# Substitutions in a nanobody against SUMO

A phenylalanine sits on a strand of the small ubiquitin-related modifier (SUMO), beside a helix and surrounded by lysines and an arginine. This patch is the site for the nanobody examined here. The structures are models, and every binding verdict is a prediction drawn from them, with nothing measured.

Target: MAEQKEEKPASTEHFSIKVKGQDGDEIVFKIKKTTPLKKLMNAYCNRQDVRFDALVFLYDGNRIQPDDTPDALGMEDNDEIDVMVHQVGGH

Starting nanobody: QVQLVETGGGLVQAGGSLRLSCAASGNNVRFDIMGWFRQAPGKQRELVAAITSSGITNYADSVKGRFTISRDNTKGSVYLQMNSLKPEDTAVYYCAALRVLDADLMIVYWGRGTQVTVSS

Structure prediction before any mutation:
């Protein structure tokens, strides 16, 4: 994967996104630029054992929609997504 | 939360040997690829060696014949045997691991690093 691809920079596919939680925790994902970000957001929520609607994912301060792709948002390698707790009435 | 912890770094004279170890904290963690990167002051982090779960290895040209990577799949650990060390090998060595979630999505884990200093 990443360790092996630096010798042969293919026109493939996966790139790195850093997902940063409010507690300073960081998870690094490799994802294709054409894959809807809902896949990454779901994986993050499952790993954190939280509901999908409990979190807001931000790129450059803008909320990411589930069907957005890295390509559509212009993401580049090692870009960051910030994760915030979504405030809904009634906790 | 999975944390990779490197051990075995230190100061060694040129021509000497060190063995780096890296283990994951946490239960039931399986990695598809594990490896070692290094970063010398003022330089970009570079791949040193990687190994798949089936044992396929890849090495940087600068370390071929001197370094050997191995892994223990039951412990989820990876090792780097470094022989014939040179001052140019001085760097912080980082353990890395990859977990494939599906064809489109993977998680990459990084350790905090261990210093290797090779004196002339």

Both chains are numbered sequentially, without antibody numbering. The nanobody's CDR3 loop runs along the target strand bearing that phenylalanine, Phe29. Each mutant is compared with the reference, the best design so far.

## D102V

What happens when valine replaces this CDR3 aspartate? D102V is expected to be a weaker binder. Asp102 packs against the target's Lys39 and forms a salt bridge with it, whereas valine only grazes the lysine. The lost charge pairing may be the cost, though the pose also moves and the binder's Gln1 loses its hydrogen bond to the target's Asp25.

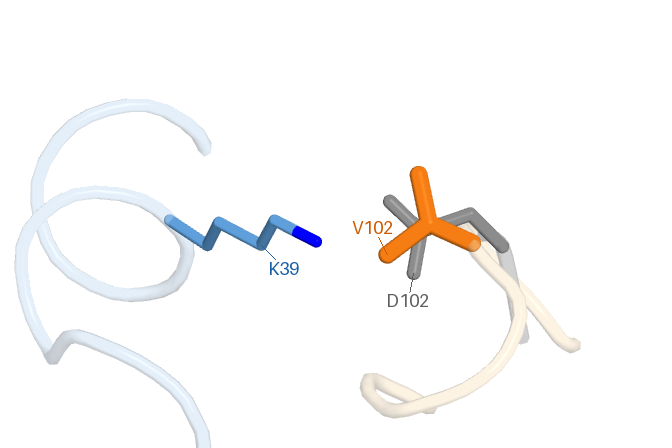
D102V beside the target's Lys39, with the old side chain gray, the new one orange and target residues blue. Throughout, dashed lines are the polar contacts of just the one model drawn; the text follows the consensus of the predictions, so the two can differ.

## Y59I, L98I and L105Y

How do Y59I in CDR2 and L98I and L105Y in CDR3 fare together? They bring a large predicted loss, with no reliable pose. Of the original residues, only Leu105 has steady contacts, nestling among the target's Phe29, Ile31, Lys39 and Leu40. Tyrosine may be too bulky for that pocket, but its effect is not isolated.

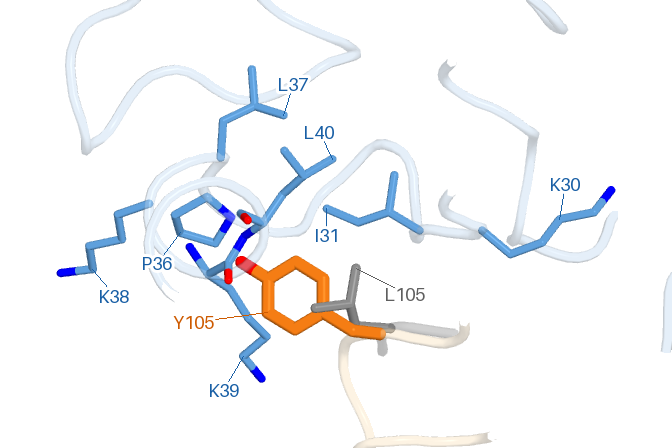
L105Y overlaid on the reference pose, near the target's Ile31, Lys39 and Leu40.

## V108E

What does a glutamate do at CDR3 position 108? This mutant is expected to be a stronger binder and becomes the reference. Like valine, Glu108 makes a backbone hydrogen bond with the target's Val28 and packs against Val28 and Lys30. It adds a salt bridge to Lys30, which plausibly explains the gain, even as the pose shifts and the binder's Gln1 loses its bond to Asp25.

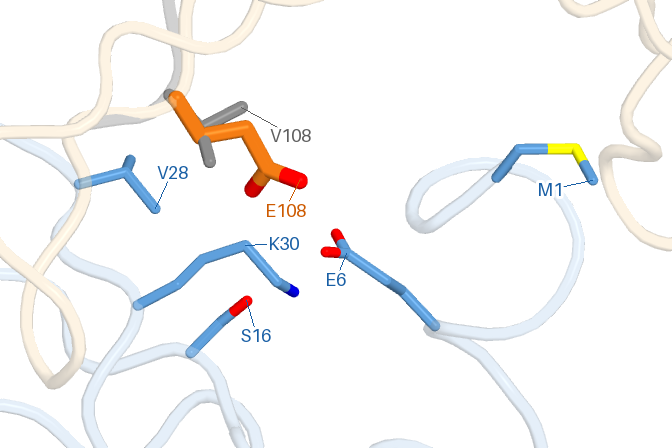
V108E with the target's Val28 and Lys30.

## L105V

What if Leu105 shrinks to valine? The result is a predicted loss. Valine still meets the target's Phe29, Ile31 and Lys39 but no longer reaches Leu40, and in the shifted pose Asp102 stops packing against Lys39. The shorter side chain probably underfills the pocket.

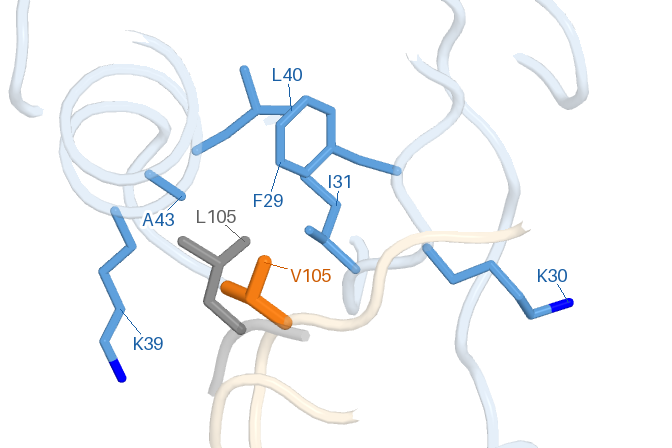
L105V among the target's Phe29, Ile31, Lys39 and Leu40.

## R30Y, N58E and R99L

What comes of R30Y in CDR1, N58E in CDR2 and R99L in CDR3? Together they give a predicted gain, and all are carried forward. The binder's position 30 has no steady contact before or after, and position 58 only brushes the target's N-terminal tail.

Arg99, however, sits close to the target's like-charged Arg47, which leucine merely skims. Relief of repulsion is a reasonable inference, although no substitution can be credited alone. As the pose adjusts, Ile107 also picks up packing against the target's Ile27.

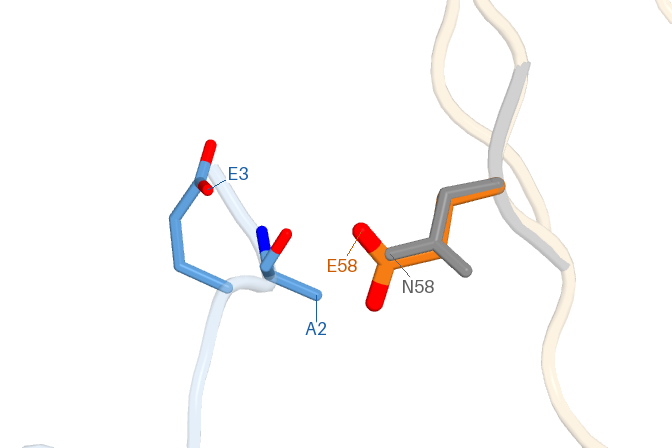
N58E near the target's Ala2 and Glu3, with the old binder overlaid on the new pose.

## L98Y, D102A and D104E

How does CDR3 respond to L98Y, D102A and D104E? A weaker binder is expected. Tyr98 packs more closely against the target's Lys30, but Ala102 loses the salt bridge to Lys39. Asp104 bridges both Lys32 and Lys39 of the target and shares a backbone hydrogen bond with Lys32. The longer Glu104 still touches Lys32 but bonds only to Lys39, suggesting that length matters here as well as charge.

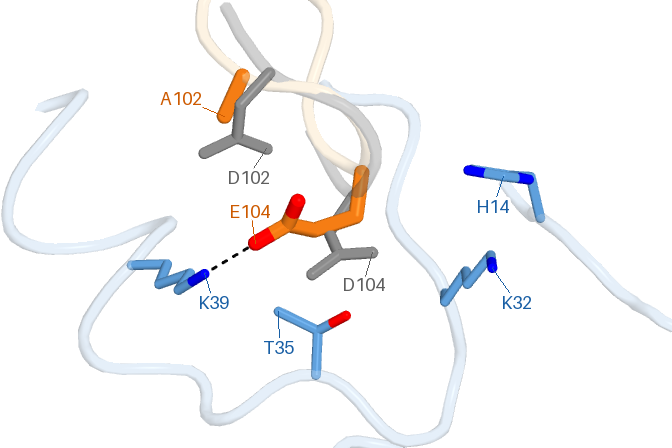
D104E and D102A with the target's Lys32, Thr35 and Lys39.

## L105Q

What is the effect of glutamine at position 105? The predicted loss is large, and the model finds no dependable pose. Glutamine is close to leucine in size, but its amide would lie against the target's Phe29, Ile31 and Leu40. Burying a polar group without hydrogen-bond partners is the likely penalty.

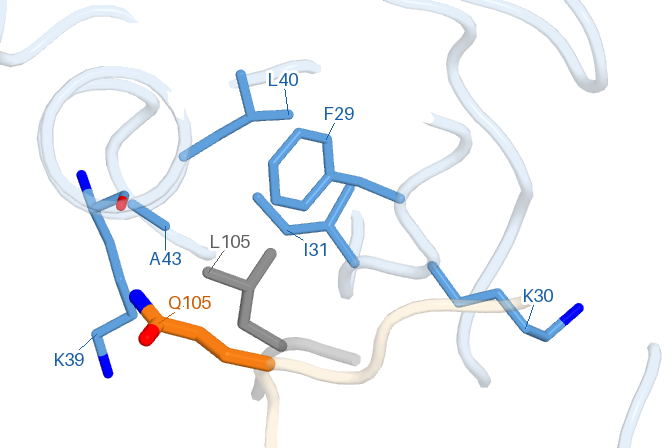
L105Q superimposed on the reference pose, among the target's Phe29, Ile31 and Leu40.

## A50Q, L105D and E108Y

Where do A50Q in CDR2, L105D and E108Y lead? This mutant is expected to be a far weaker binder, and its placement is uncertain. The binder's Ala50 has no steady contact to lose. Aspartate would bring charge into the hydrophobic pocket, while Tyr108 cannot form a salt bridge with the target's Lys30. Either could contribute.

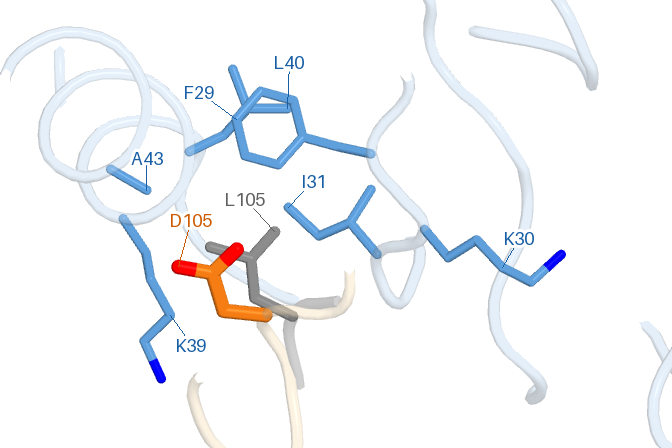
L105D laid onto the reference pose, with the target's Phe29, Ile31, Lys39 and Leu40.

## I33R, L98I and M106L

What follows from I33R in CDR1 with L98I and M106L in CDR3? The combination is a predicted loss. Leu106 preserves methionine's packing against the target's His14 and Lys30 and its backbone bond to Lys30. Position 98 loses only a faint touch on Lys30, and the binder's position 33 has no steady contact either way. The contacts leave this result unexplained.

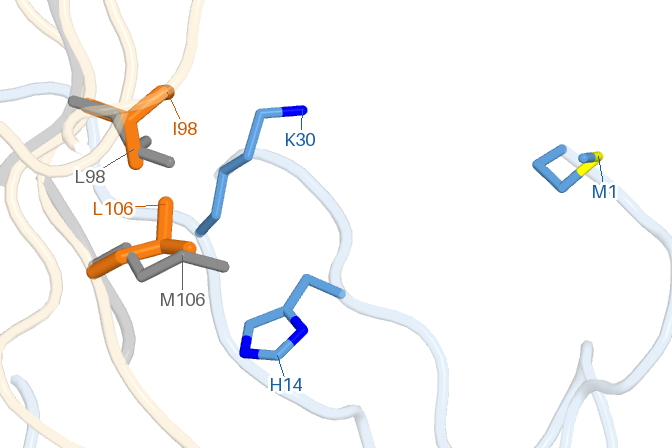
M106L and L98I near the target's His14 and Lys30.

## D104Q, L105Q and I107E

How do the polar substitutions D104Q, L105Q and I107E behave together? Predicted binding falls sharply, and no trustworthy pose emerges. L105Q already does this alone. In addition, Gln104 lacks the charge for the target's lysines, and Glu107 replaces a hydrophobic side chain resting on the target's Ile27, Phe29 and Arg47. Their separate effects are unknown.

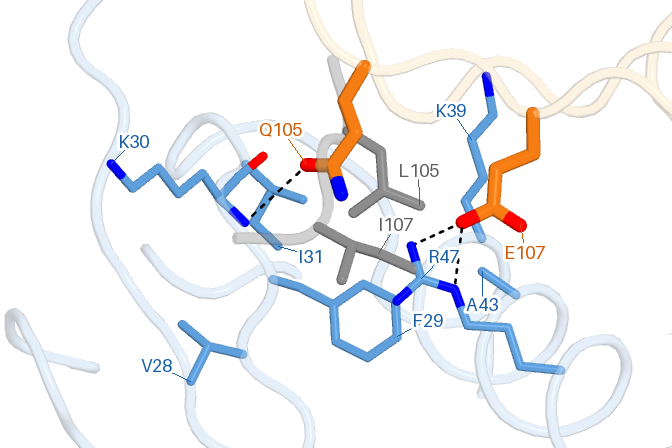
L105Q and I107E with the target's Phe29, Ile31, Lys39 and Arg47.

## D102E, L105I and I107A

What about D102E, L105I and I107A, each within its chemical class? A much weaker binder is expected. Glu102 retains the salt bridge to the target's Lys39, but Ile105 stops packing against that lysine, and Ala107 keeps only Phe29.

The pose shifts, and despite new packing elsewhere, Ala103 loses its hydrogen bond to the target's His14 and Asp104 its bonds to Lys32. The loop seems to depend on side-chain shape as well as hydrophobicity.

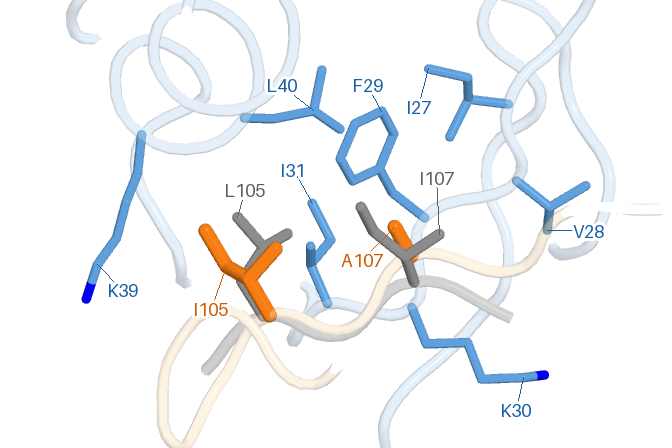
L105I and I107A with the target's Ile27, Phe29, Ile31, Lys39 and Leu40.

## I33V, D102Y and D104H

What results when I33V accompanies D102Y and D104H? The model predicts a large loss. The binder's position 33 still has no steady contact, and Tyr102 has none either. In an altered pose, His104 hydrogen-bonds to the target's Lys32 and packs against Thr35, but the salt bridges from both aspartates are gone. Removing both acids beside these lysines is probably costly.

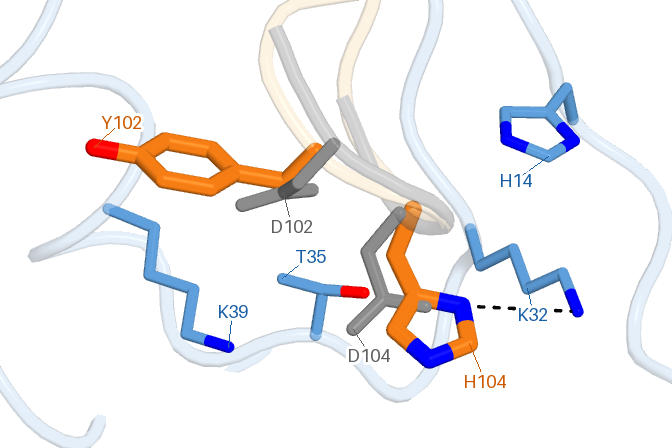
D104H and D102Y near the target's Lys32, Thr35 and Lys39.

## D102E, L105T and I107T

How does D102E fare alongside L105T and I107T? This mutant is expected to bind far more weakly, and it cannot be placed with confidence. Glu102 preserves the charge, but threonine is smaller and more polar than either residue it replaces. The hydrophobic cover over the target's Phe29 presumably suffers.

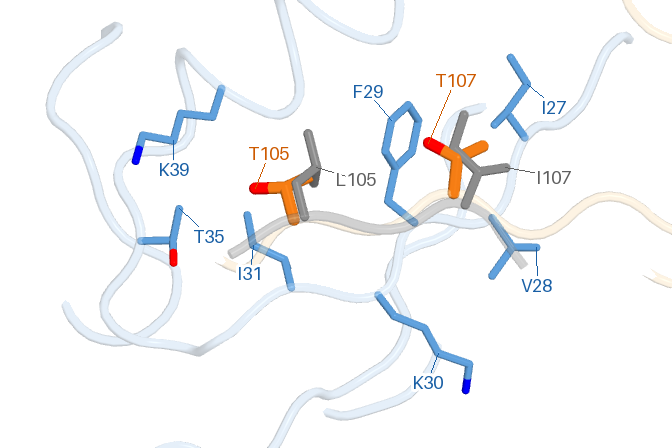
L105T and I107T with the target's Ile27, Phe29 and Ile31.

## D104E, I107K and Y109H

What do D104E, I107K and Y109H do to CDR3? They produce a steep predicted loss and no settled pose. Lys107 would put a positive charge where isoleucine touches the target's Arg47, and histidine may not reproduce Tyr109's hydrogen bond to that arginine. Glu104 again lengthens the acid beside the target's Lys32. The blame cannot be divided among them.

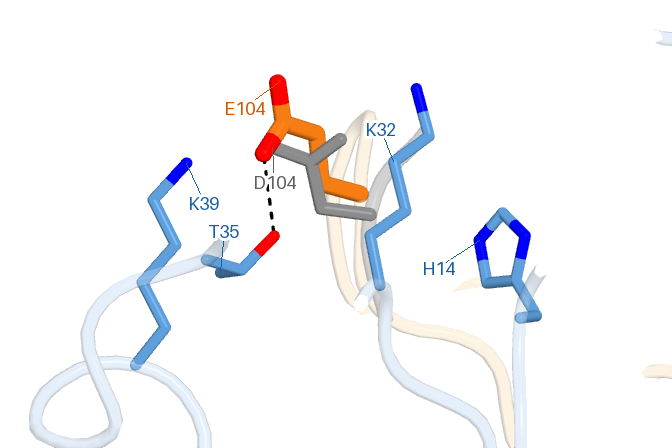
D104E with the target's His14, Lys32, Thr35 and Lys39.

## L105F

What if Leu105 grows to phenylalanine? It is expected to be a much weaker binder. The ring keeps leucine's partners and also reaches the target's Ala43, but the pose moves. Asp104 loses its backbone bond to the target's Lys32 and its packing on Thr35, and Asp102 no longer packs against Lys39. The extra bulk appears to unseat the neighboring stretch of loop.

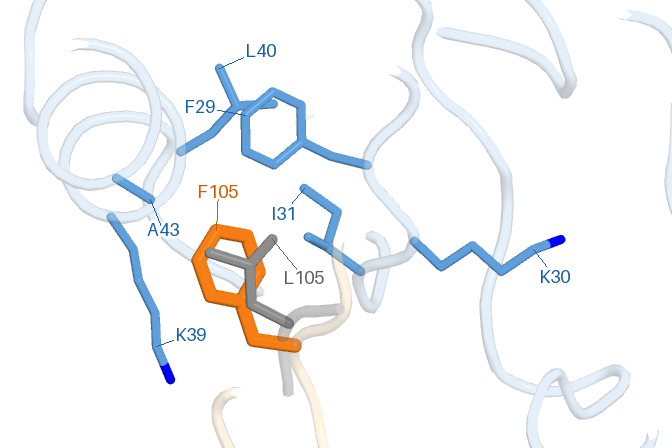
L105F among the target's Phe29, Ile31, Leu40 and Ala43.

## A96W, D102S and Y109W

How do A96W, D102S and Y109W combine in CDR3? A stronger binder is expected, and it becomes the reference. Trp96, like alanine, has no steady target contact. Ser102 gives up the salt bridge to the target's Lys39, while Trp109 trades tyrosine's hydrogen bond to Arg47 for packing against it.

A broad aromatic ring suits an arginine and may offset the lost bridge, but no substitution is isolated. In this model Asp104 also lacks its salt bridge to the target's Lys32, and Glu108 its bridge to Lys30, so the contacts explain the gain only partly.

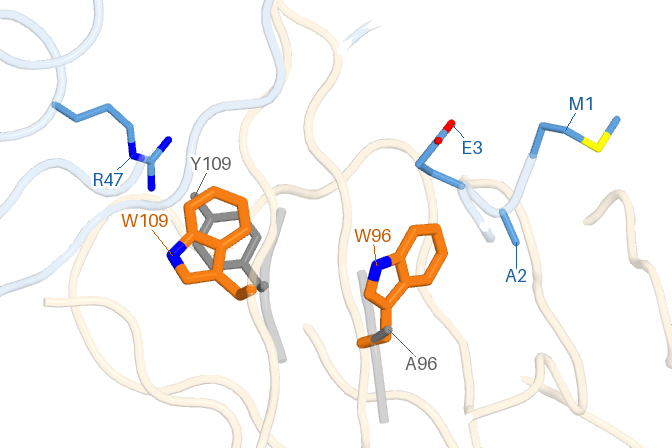
Y109W and A96W with the target's Arg47 and N-terminal residues.

## N27D, D104N and L105F

What does N27D in CDR1 do together with D104N and L105F? The outcome is a large predicted loss, with the pose unresolved. The binder's Asn27 only grazes the target's Arg47. Asn104 removes the charge that pairs with the target's Lys39, and L105F was already a heavy predicted loss alone, so the effect of N27D cannot be read.

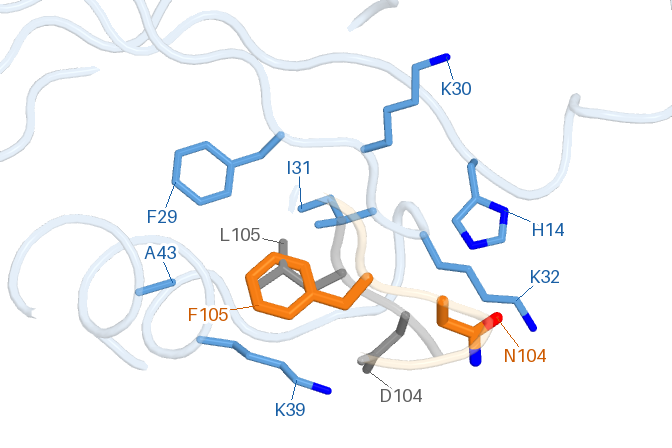
L105F and D104N with the target's Phe29, Ile31, Lys32 and Lys39.

## L105D

What does aspartate do at position 105 by itself? This mutant is expected to be a far weaker binder and has no credible pose. Although the target's Lys39 is nearby, Phe29, Ile31 and Leu40 make the pocket largely nonpolar. Stripping water from a carboxylate probably costs more than the lysine could repay.

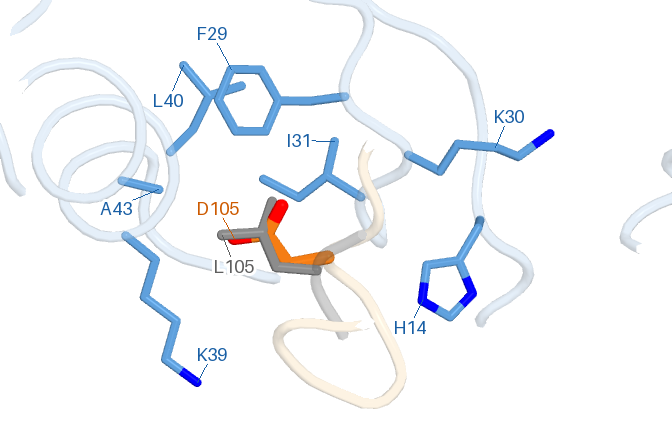
L105D overlaid on the reference pose, beside the target's Phe29, Ile31, Lys39 and Leu40.

## E108L

What happens if Glu108 becomes leucine? The substitution is a predicted loss. The pose shifts, yet leucine keeps the backbone bond to the target's Val28 and the packing against Lys30, so the contacts give no clear reason. Since glutamate also outperforms valine, a general attraction to this positive surface may help even without a steady salt bridge.

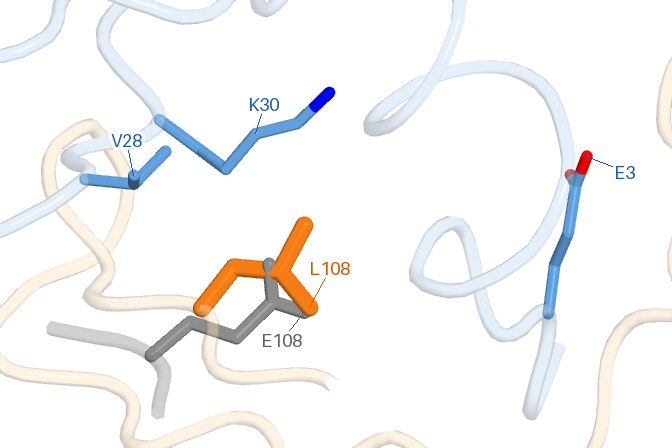
E108L with the target's Val28 and Lys30.

## What the predictions favor

The best design carries R30Y, N58E, A96W, R99L, D102S, V108E and Y109W. It has a confidently modeled interface and is expected to be a much stronger binder than the starting nanobody.

Final nanobody: QVQLVETGGGLVQAGGSLRLSCAASGNNVYFDIMGWFRQAPGKQRELVAAITSSGITEYADSVKGRFTISRDNTKGSVYLQMNSLKPEDTAVYYCWALLVLSADLMIEWWGRGTQVTVSS

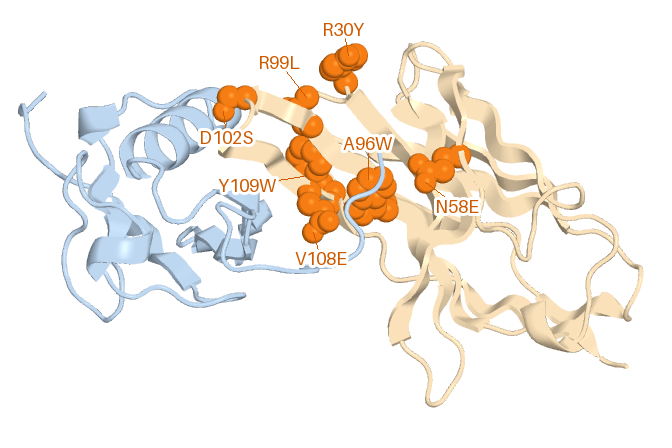
The final complex, with the target pale blue, the binder pale orange and side chains that differ from the start as orange spheres.

CDR3 positions 103 to 109 carry the interface. Backbone hydrogen bonds join Ala103 to the target's His14, Asp104 to Lys32, Met106 to Lys30 and Glu108 to Val28. At the center, the predictions favor leucine at 105, in the pocket formed by the target's Phe29, Ile31, Lys39 and Leu40. Smaller, larger, polar and charged replacements each fare worse when tried alone.

Around that leucine, they favor glutamate at 108 near the target's Lys30. Evidence from combined substitutions also points to aspartate at 104 for the target's Lys39, isoleucine at 107 over Ile27 and Phe29, and tryptophan at 109 against Arg47. Methionine remains at 106, and position 102 can do without its acid in at least one combination.

The changes to avoid are disturbing Leu105, adding bulk that displaces the loop's backbone, removing both acids near the target's Lys39 and, probably, placing positive charge beside its Arg47.